Engineer: The target is a bacterial response regulator: MGKGNILLVDDEEIVLVGWREELKSAGYTVRTASNPQKAIDMVREEKPDIVFTDLAMPKMDGVEVCRQIKAIYPDTEVVFVSGHPQEIEVHLMDFVNAGGRDEYLRKPLLENELIEVTEKICRELNRAGRVSDQSRNKPIDQ

The starting minibinder is: MKLNKKEKKEYRAIIAELKAILEGLKSIAYKIFGEKYEKAEEKAKGEKGLEELEEEIDKVKDPVYKVLYKMRAAIGWFENEVERAN

In silico complex, binder last:
């Protein structure tokens, strides 16, 4: 079993291949989806620890992707990736309100940036040993 | 890196040309491999082993996409250096 289960969502297939190779080389189990609906279907099939999603995709934006993923698995971490600083400013609050992380990635990524963020989030998940709570309505099992 | 206004304009034009070349290469690659996947899907409906057919396509496609990805990353890095230059 690898260091974690990662899902990459981007409508640009060369990005998916490049990012997958980087993360696989670092020991992660990686799946890719080239459209939002495929990504959601793959989450239903097997829970990822982390989802990286492009914010601006045809047909369904990354905020909605995040909302649907968090509805299936509230403890899956969702990180958005954007090439436009203004998109981040406009959409960050909506993304966080949908359950996503306020930590984001800006394209183009530096060579180690994806790996470093993935490792950071995986360490947080391992140390916490429980679901990340972004809502006061989320029940806590005790 | 330090660039004046004229130099930034010149580099932006070069970057635009590099981006256009990359888009053309992506379009060609996506068409070629998209057609191969379509043929594999058609073949598998009369035979089993779609995943095996896709794996064979990926052995050729993945190295090609890796090169295109590296080109995309290099152009993006260059653009960031130009836009951040004082």
């Amino acid at each position: 079993m690898g260091k974690g289960n990662i899902l990459l969502v981007d409508d640009e297939e060369i990005v998916l291949v490049g990012w997958r190779e980087e993360l696989k080389s670092a020991g992660y189990t990686v799946r890719t989806a080239s459209n939002p609906q495929k990504a959601i279907d793959m989450v239903r099939e097997e829970k990822p620890d982390i989802v990286f999603t492009d914010l601006a995709m045809p047909k369904m934006d990354g905020v909605e992707v995040c909302r649907q993923i968090k509805a299936i698995y509230p403890d899956t971490e969702v990180v958005f990736v954007s090439g436009h600083p203004q998109e981040i400013e406009v959409h960050l609050m909506d993304f966080v309100n949908a359950g996503g992380r306020d930590e984001y990635l800006r394209k183009p990524l530096l060579e180690n940036e994806l790996i470093e963020v993935t490792e950071k989030i995986c360490r947080e998940l391992n140390r916490a040993g429980r679901v990340s709570d972004q809502s006061r309505n989320k029940p806590i099992d005790q | 890196m330090k660039l004046n206004k004229k130099e930034k304009k010149e580099y932006r034009a070069i970057i635009a040309e590099l981006k256009a070349i990359l888009e053309g290469l992506k379009s060609i690659a996506y068409k070629i491999f998209g057609e191969k996947y379509e043929k594999a899907e058609e073949k598998a409906k009369g035979e089993k082993g779609l995943e095996e057919l896709e794996e064979e396509i990926d052995k050729v496609k993945d190295p090609v996409y890796k090169v295109l990805y590296k080109m995309r990353a290099a152009i993006g890095w260059f653009e960031n250096e130009v836009e951040r230059a004082n």

Analyst: All structures and shifts in binding here are computed predictions, unconfirmed by measurement.

Engineer: True or false: changing the binder by Y30L, K66R and W77L weakens predicted binding.

Analyst: True, greatly, and no reliable pose emerges. Binder Y30 normally packs against target E13 and I14 and hydrogen-bonds to their backbone. Leucine's side chain cannot bond that way, though the other changes may also matter.

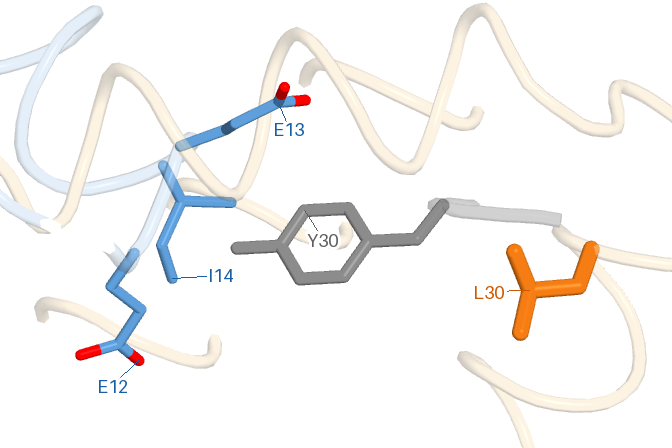
Y30L is overlaid on the earlier pose, old side chain gray and new orange, with target E12, E13 and I14 blue. In every panel, a dashed line is a polar contact in that particular model; a bond that most other predictions lack is treated as absent in the text.

Engineer: Is D62K with L68E, Y69T and N80V neutral for binding?

Analyst: No, it is predicted to be very harmful, leaving the binder's placement uncertain. Plausibly, D62K repels target R20, its former salt-bridge partner, L68E puts charge against hydrophobic target I14, and Y69T removes a broadly packed ring.

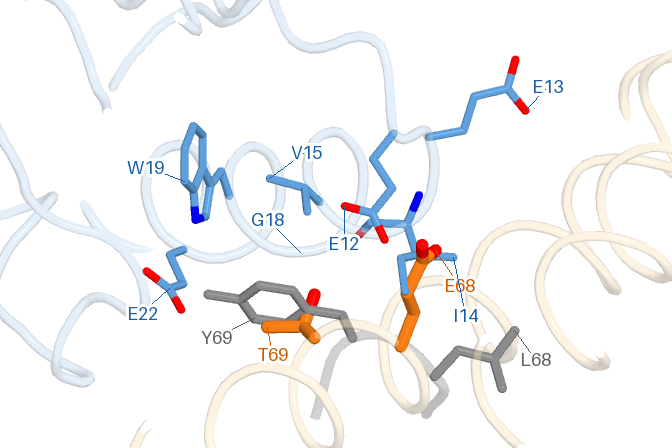
Y69T and L68E are overlaid on the earlier pose near target I14, G18 and W19.

Engineer: Would a variant with K26R, Y30I and R72K lose grip?

Analyst: Yes, its modelled grip loosens sharply, with no dependable pose. Binder K26 and R72 both form salt bridges with target E12. Their charges are preserved, so altered reach or the missing Y30 ring and hydroxyl may be responsible.

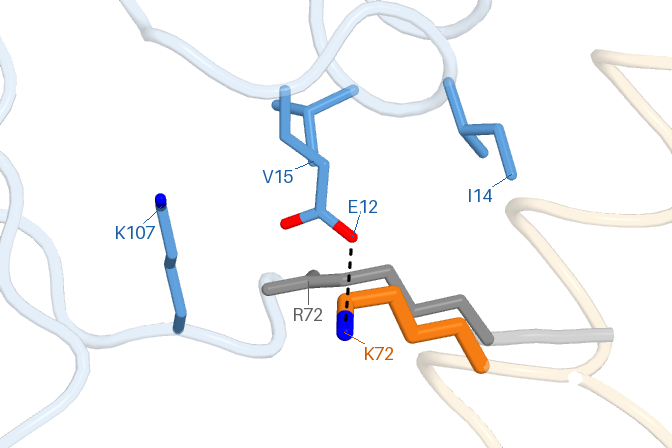
R72K is shown with target E12, I14, V15 and K107.

Engineer: True or false: Y65H, K66R, L68F and N80W together bind less tightly.

Analyst: True, far less in the prediction, and the pose is unresolved. Binder Y65 covers target E13, I14 and V17, while binder L68 also meets I14. Reshaping both may spoil that fit.

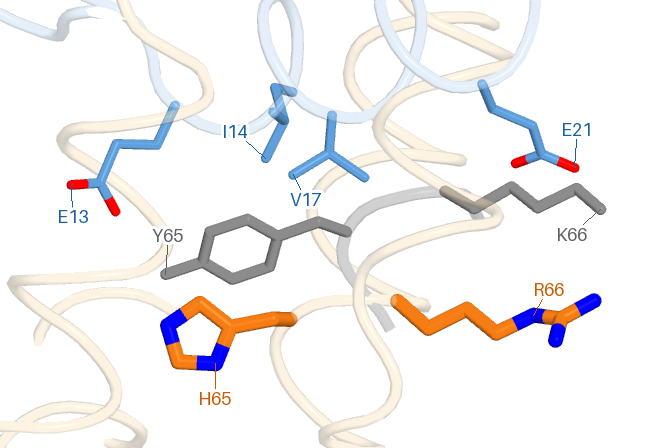
Y65H and K66R are overlaid on the earlier pose near target I14, V17 and E21.

Engineer: Are K26R, Y30K and K66H neutral together?

Analyst: No, computed binding falls steeply, without a trustworthy pose. Y30K replaces the ring against target I14 with a flexible, charged chain, and mostly uncharged histidine probably forfeits the salt bridge to target E21.

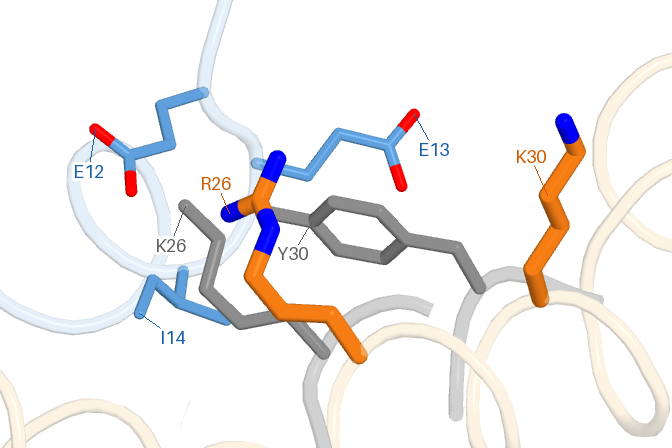
Y30K and K26R are overlaid on the earlier pose near target E12, E13 and I14.

Engineer: Would K66Y, G76A and N80E loosen the grip?

Analyst: Yes, severely, by prediction, and no clear docking remains. Binder K66 gives up the charge that pairs with target E21, while binder G76 and N80 only graze target P108. Those contacts don't identify the cause.

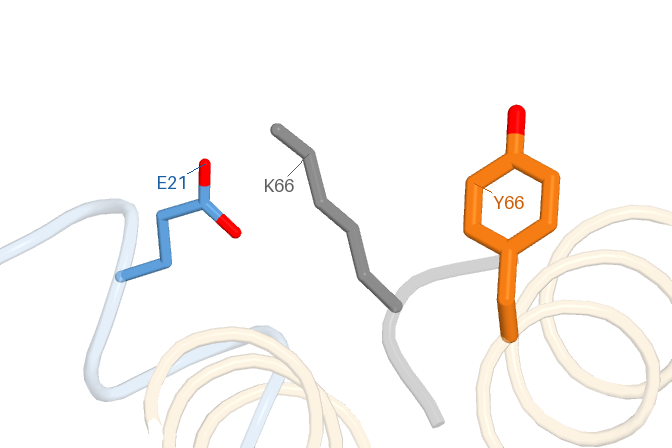
K66Y is overlaid on the earlier pose beside target E21.

Engineer: True or false: K26R, Y69W and G76M weaken binding.

Analyst: True, the predicted loss is large and the pose uncertain. Binder Y69 nestles against target I14, V15, G18 and W19, hydrogen-bonding to W19 and E22. Glycine leaves room for a ring, but tryptophan may fit that space poorly.

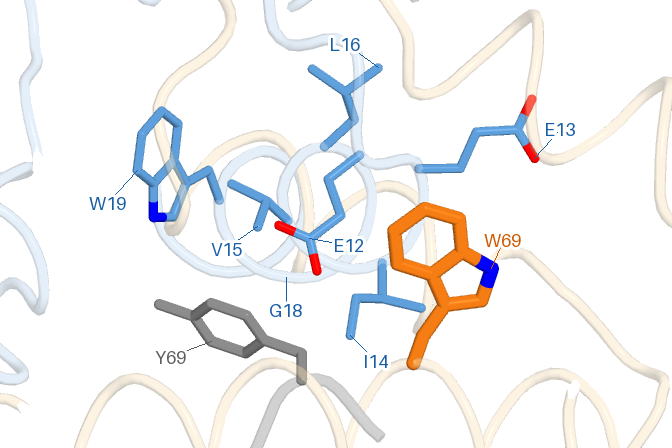
Y69W is overlaid on the earlier pose near target V15, G18 and W19.

Engineer: Is the combination E42K, K66Y and R72Q neutral?

Analyst: No, it is predicted to help, and it becomes the baseline. Binder Y66 trades a salt bridge for packing against target G18 and E21. Binder Q72 hydrogen-bonds to target E12 in place of a salt bridge, keeps touching I14, and removes a positive charge near target K107, perhaps easing repulsion. Binder K42 makes no lasting contact, and Y69 loses touch with target V15. No single change can take the credit.

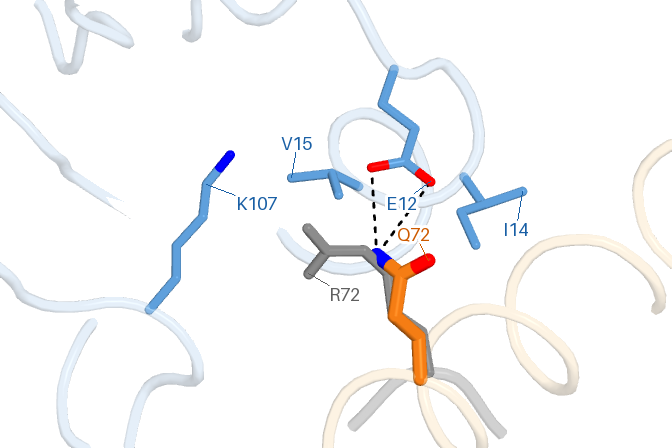
R72Q is shown with target E12, I14, V15 and K107.

Engineer: Would adding Y30L, Y65E and K70M cost grip?

Analyst: Yes, much of the modelled grip goes, along with any definite pose. The binder loses aromatic cover over target I14 and K70's salt bridge to target E111. Its new E65 might also repel target E13.

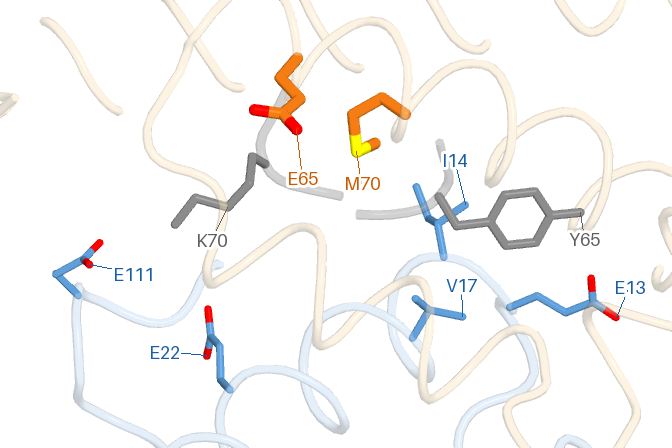
Y65E and K70M are overlaid on the earlier pose near target E13, I14, V17 and E111.

Engineer: True or false: K26Y, Y65W and Q72L bind less tightly than the baseline.

Analyst: True, by a wide computed margin, with no settled placement. Target E12 would lose its salt bridge from binder K26 and its hydrogen bond from Q72, possibly leaving that carboxylate poorly partnered.

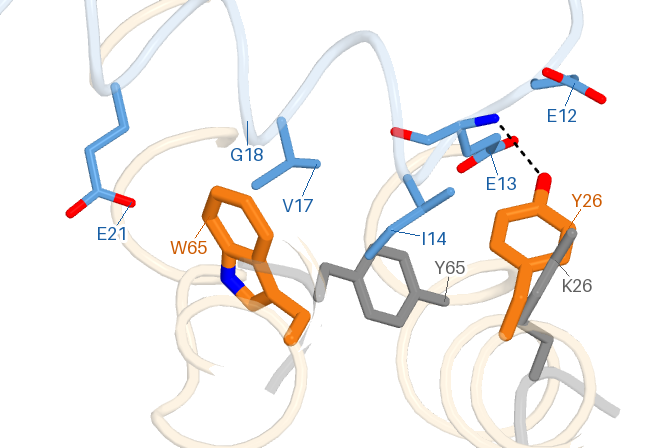
Y65W and K26Y are shown with target E12, E13, I14 and V17.

Engineer: Are K26R, Y66F and K70R neutral?

Analyst: No, they are strongly detrimental in the prediction. Binder R26 and F66 keep their predecessors' contacts, but R70 loses the bridge to target E111. Binder Y69 loses its packing on target I14 and its bond to W19, and binder Q72 its bond to target E12. New packing of binder W77 against target L110 and E111 apparently cannot compensate. Even conservative changes can disturb their neighbours.

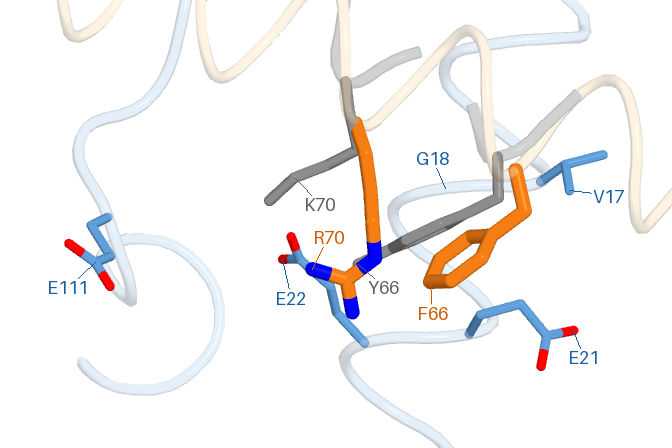
Y66F and K70R are shown with target G18, E21 and E111.

Engineer: Would K26W alone loosen the grip?

Analyst: Yes, predicted binding drops heavily, and the pose becomes unreliable. The lysine pairs with target E12 while lying against I14. Tryptophan brings bulk without charge, suggesting this site needs a slender, positive side chain.

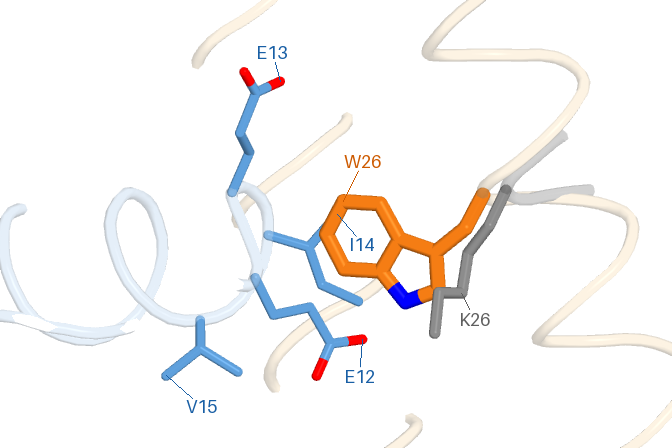
K26W is overlaid on the earlier pose near target E12 and I14.

Engineer: True or false: L68Y weakens binding.

Analyst: True, drastically in the model, which cannot place the binder convincingly. Leucine makes a hydrophobic contact with target I14, where a longer ring with a polar tip probably lacks room.

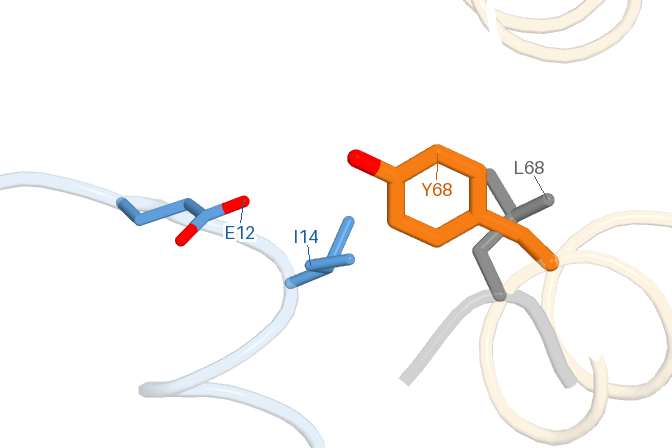
L68Y is overlaid on the earlier pose near target E12 and I14.

Engineer: Is Y66V a neutral change?

Analyst: No, it improves predicted binding and joins the baseline. Valine keeps the contact with target E21 but leaves G18, and binder Y69 regains its packing against target V15. A smaller neighbour may let that tyrosine settle better.

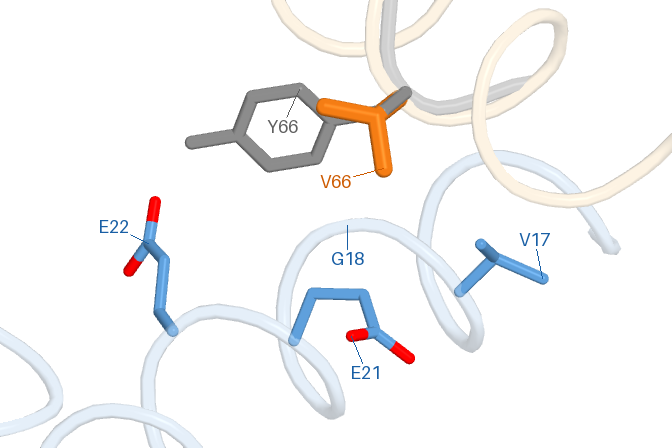
Y66V is shown with target V17, G18, E21 and E22.

Engineer: Would a variant with K26Y, Y30F, D62I and Y69I lose grip?

Analyst: Yes, a major loss is expected, and no credible pose appears. The changes remove the groups that bridge to target E12 and R20 and hydrogen-bond to W19 and the I14 backbone. Hydrophobic surface alone seems a poor substitute.

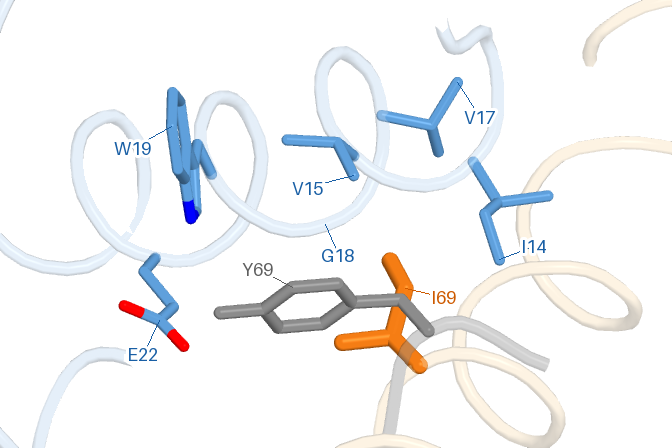
Y69I is overlaid on the earlier pose near target I14, V15, G18 and W19.

Engineer: True or false: the D62Q variant binds less tightly.

Analyst: True, much less, as computed. Binder D62 rests against target V17 and forms a salt bridge with R20, whereas glutamine only brushes V17 and E21. Binder Y69 gains a hydrogen bond to target E22, yet the aspartate's contacts appear to be worth more, even with negative E21 nearby.

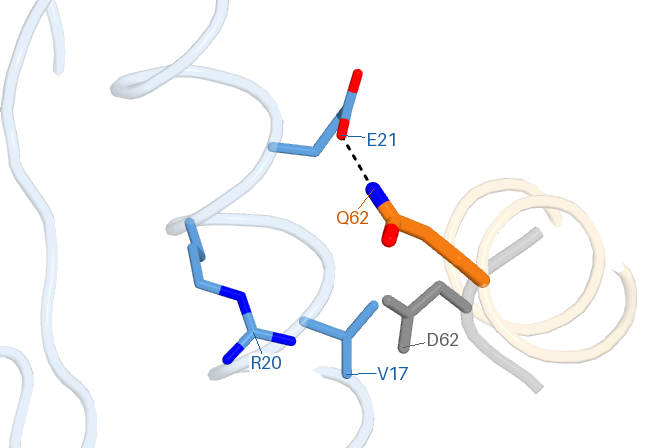
D62Q is shown with target V17, R20 and E21.

Engineer: Are Y30F, Y65H and Y69Q neutral together?

Analyst: No, they are predicted to be highly damaging, leaving the docking unclear. These binder tyrosines all surround target I14. Smaller side chains probably thin that packing, and F30 lacks the hydroxyl for bonding to the target backbone.

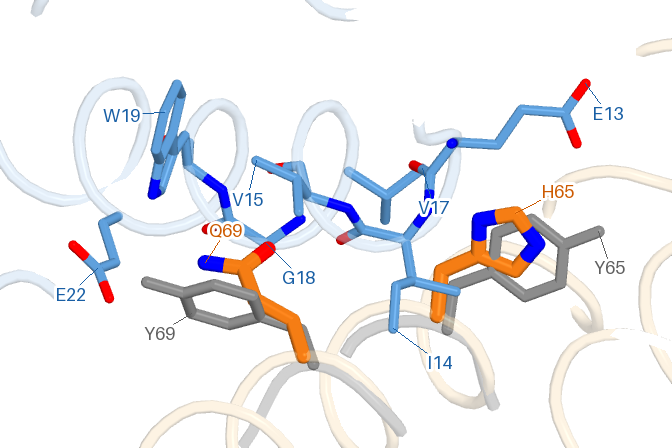
Y69Q and Y65H are overlaid on the earlier pose near target I14, V17 and W19.

Engineer: Would L25E, G34D, A73N and W77H loosen the grip?

Analyst: No, the modelled grip tightens, making this the baseline. Where binder A73 hardly reaches target P108, N73 packs against it and hydrogen-bonds to the L109 backbone. Binder H77 keeps tryptophan's contacts with both and adds target L110. Loops often expose backbone groups to polar side chains, which may explain the gain, though no change is isolated. Binder E25 has no stable contact, and D34 sits near like-charged target E13.

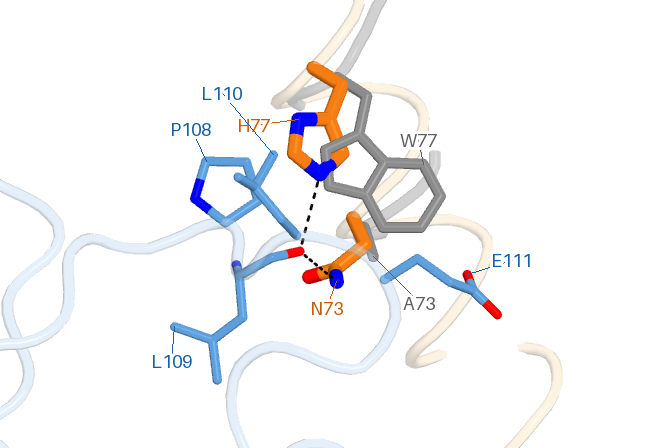
W77H and A73N are shown with target P108, L109 and L110.

Engineer: True or false: K61E, Y69F and N80F weaken binding.

Analyst: True, predicted binding is worse. K61E turns a salt bridge with target E13 into a like-charge pairing. Binder F69 retains the ring's packing but cannot hydrogen-bond to target W19. Binder F80 finds no steady partner, and N73 loses its bond to the target L109 backbone. Any of these polar losses could contribute.

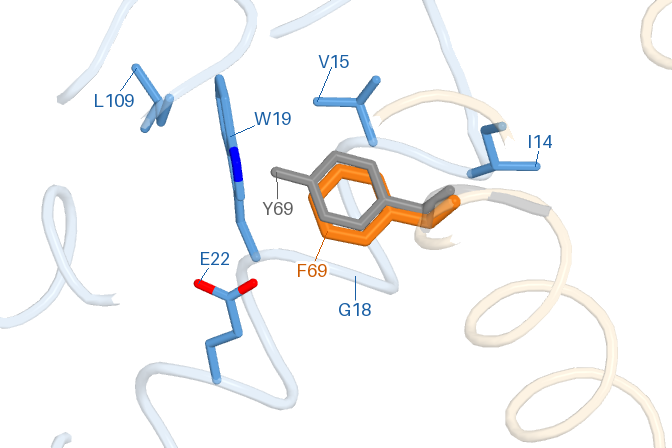
Y69F is shown with target I14, V15, G18 and W19.

Engineer: Which design comes out best overall?

Analyst: The one carrying L25E, G34D, E42K, K66V, R72Q, A73N and W77H. It is predicted to bind far better than the start, with a confidently modelled interface: MKLNKKEKKEYRAIIAELKAILEGEKSIAYKIFDEKYEKAEKKAKGEKGLEELEEEIDKVKDPVYVVLYKMQNAIGHFENEVERAN

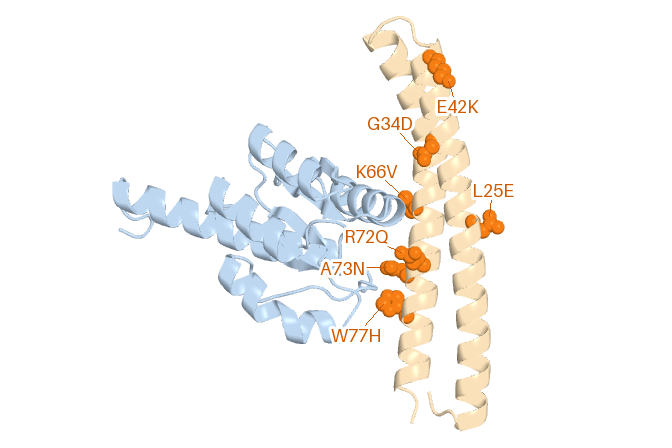
The final complex shows the target pale blue, the binder pale orange and the changed side chains as orange spheres.

Engineer: What does this target want from a binder?

Analyst: The predictions favor enclosing target I14 and its helix with binder Y30, Y65, L68 and Y69, keeping the hydroxyls that reach the target backbone and W19. Around that core they favor matched charges: binder K26 with target E12, binder D62 with target R20, and probably binder K61 with target E13. Compact valine does better than tyrosine at binder position 66. Neutral Q72 beside target E12, and polar N73 and H77 along the target's P108 to L110 loop, also look favorable, though that evidence comes from combined changes.

The predictions argue most directly against bulky rings at binder positions 26 and 68 and against giving up the aspartate at 62. Every variant replacing Y30, Y65 or Y69 also fares worse, always alongside other changes, so those tyrosines look best left in place.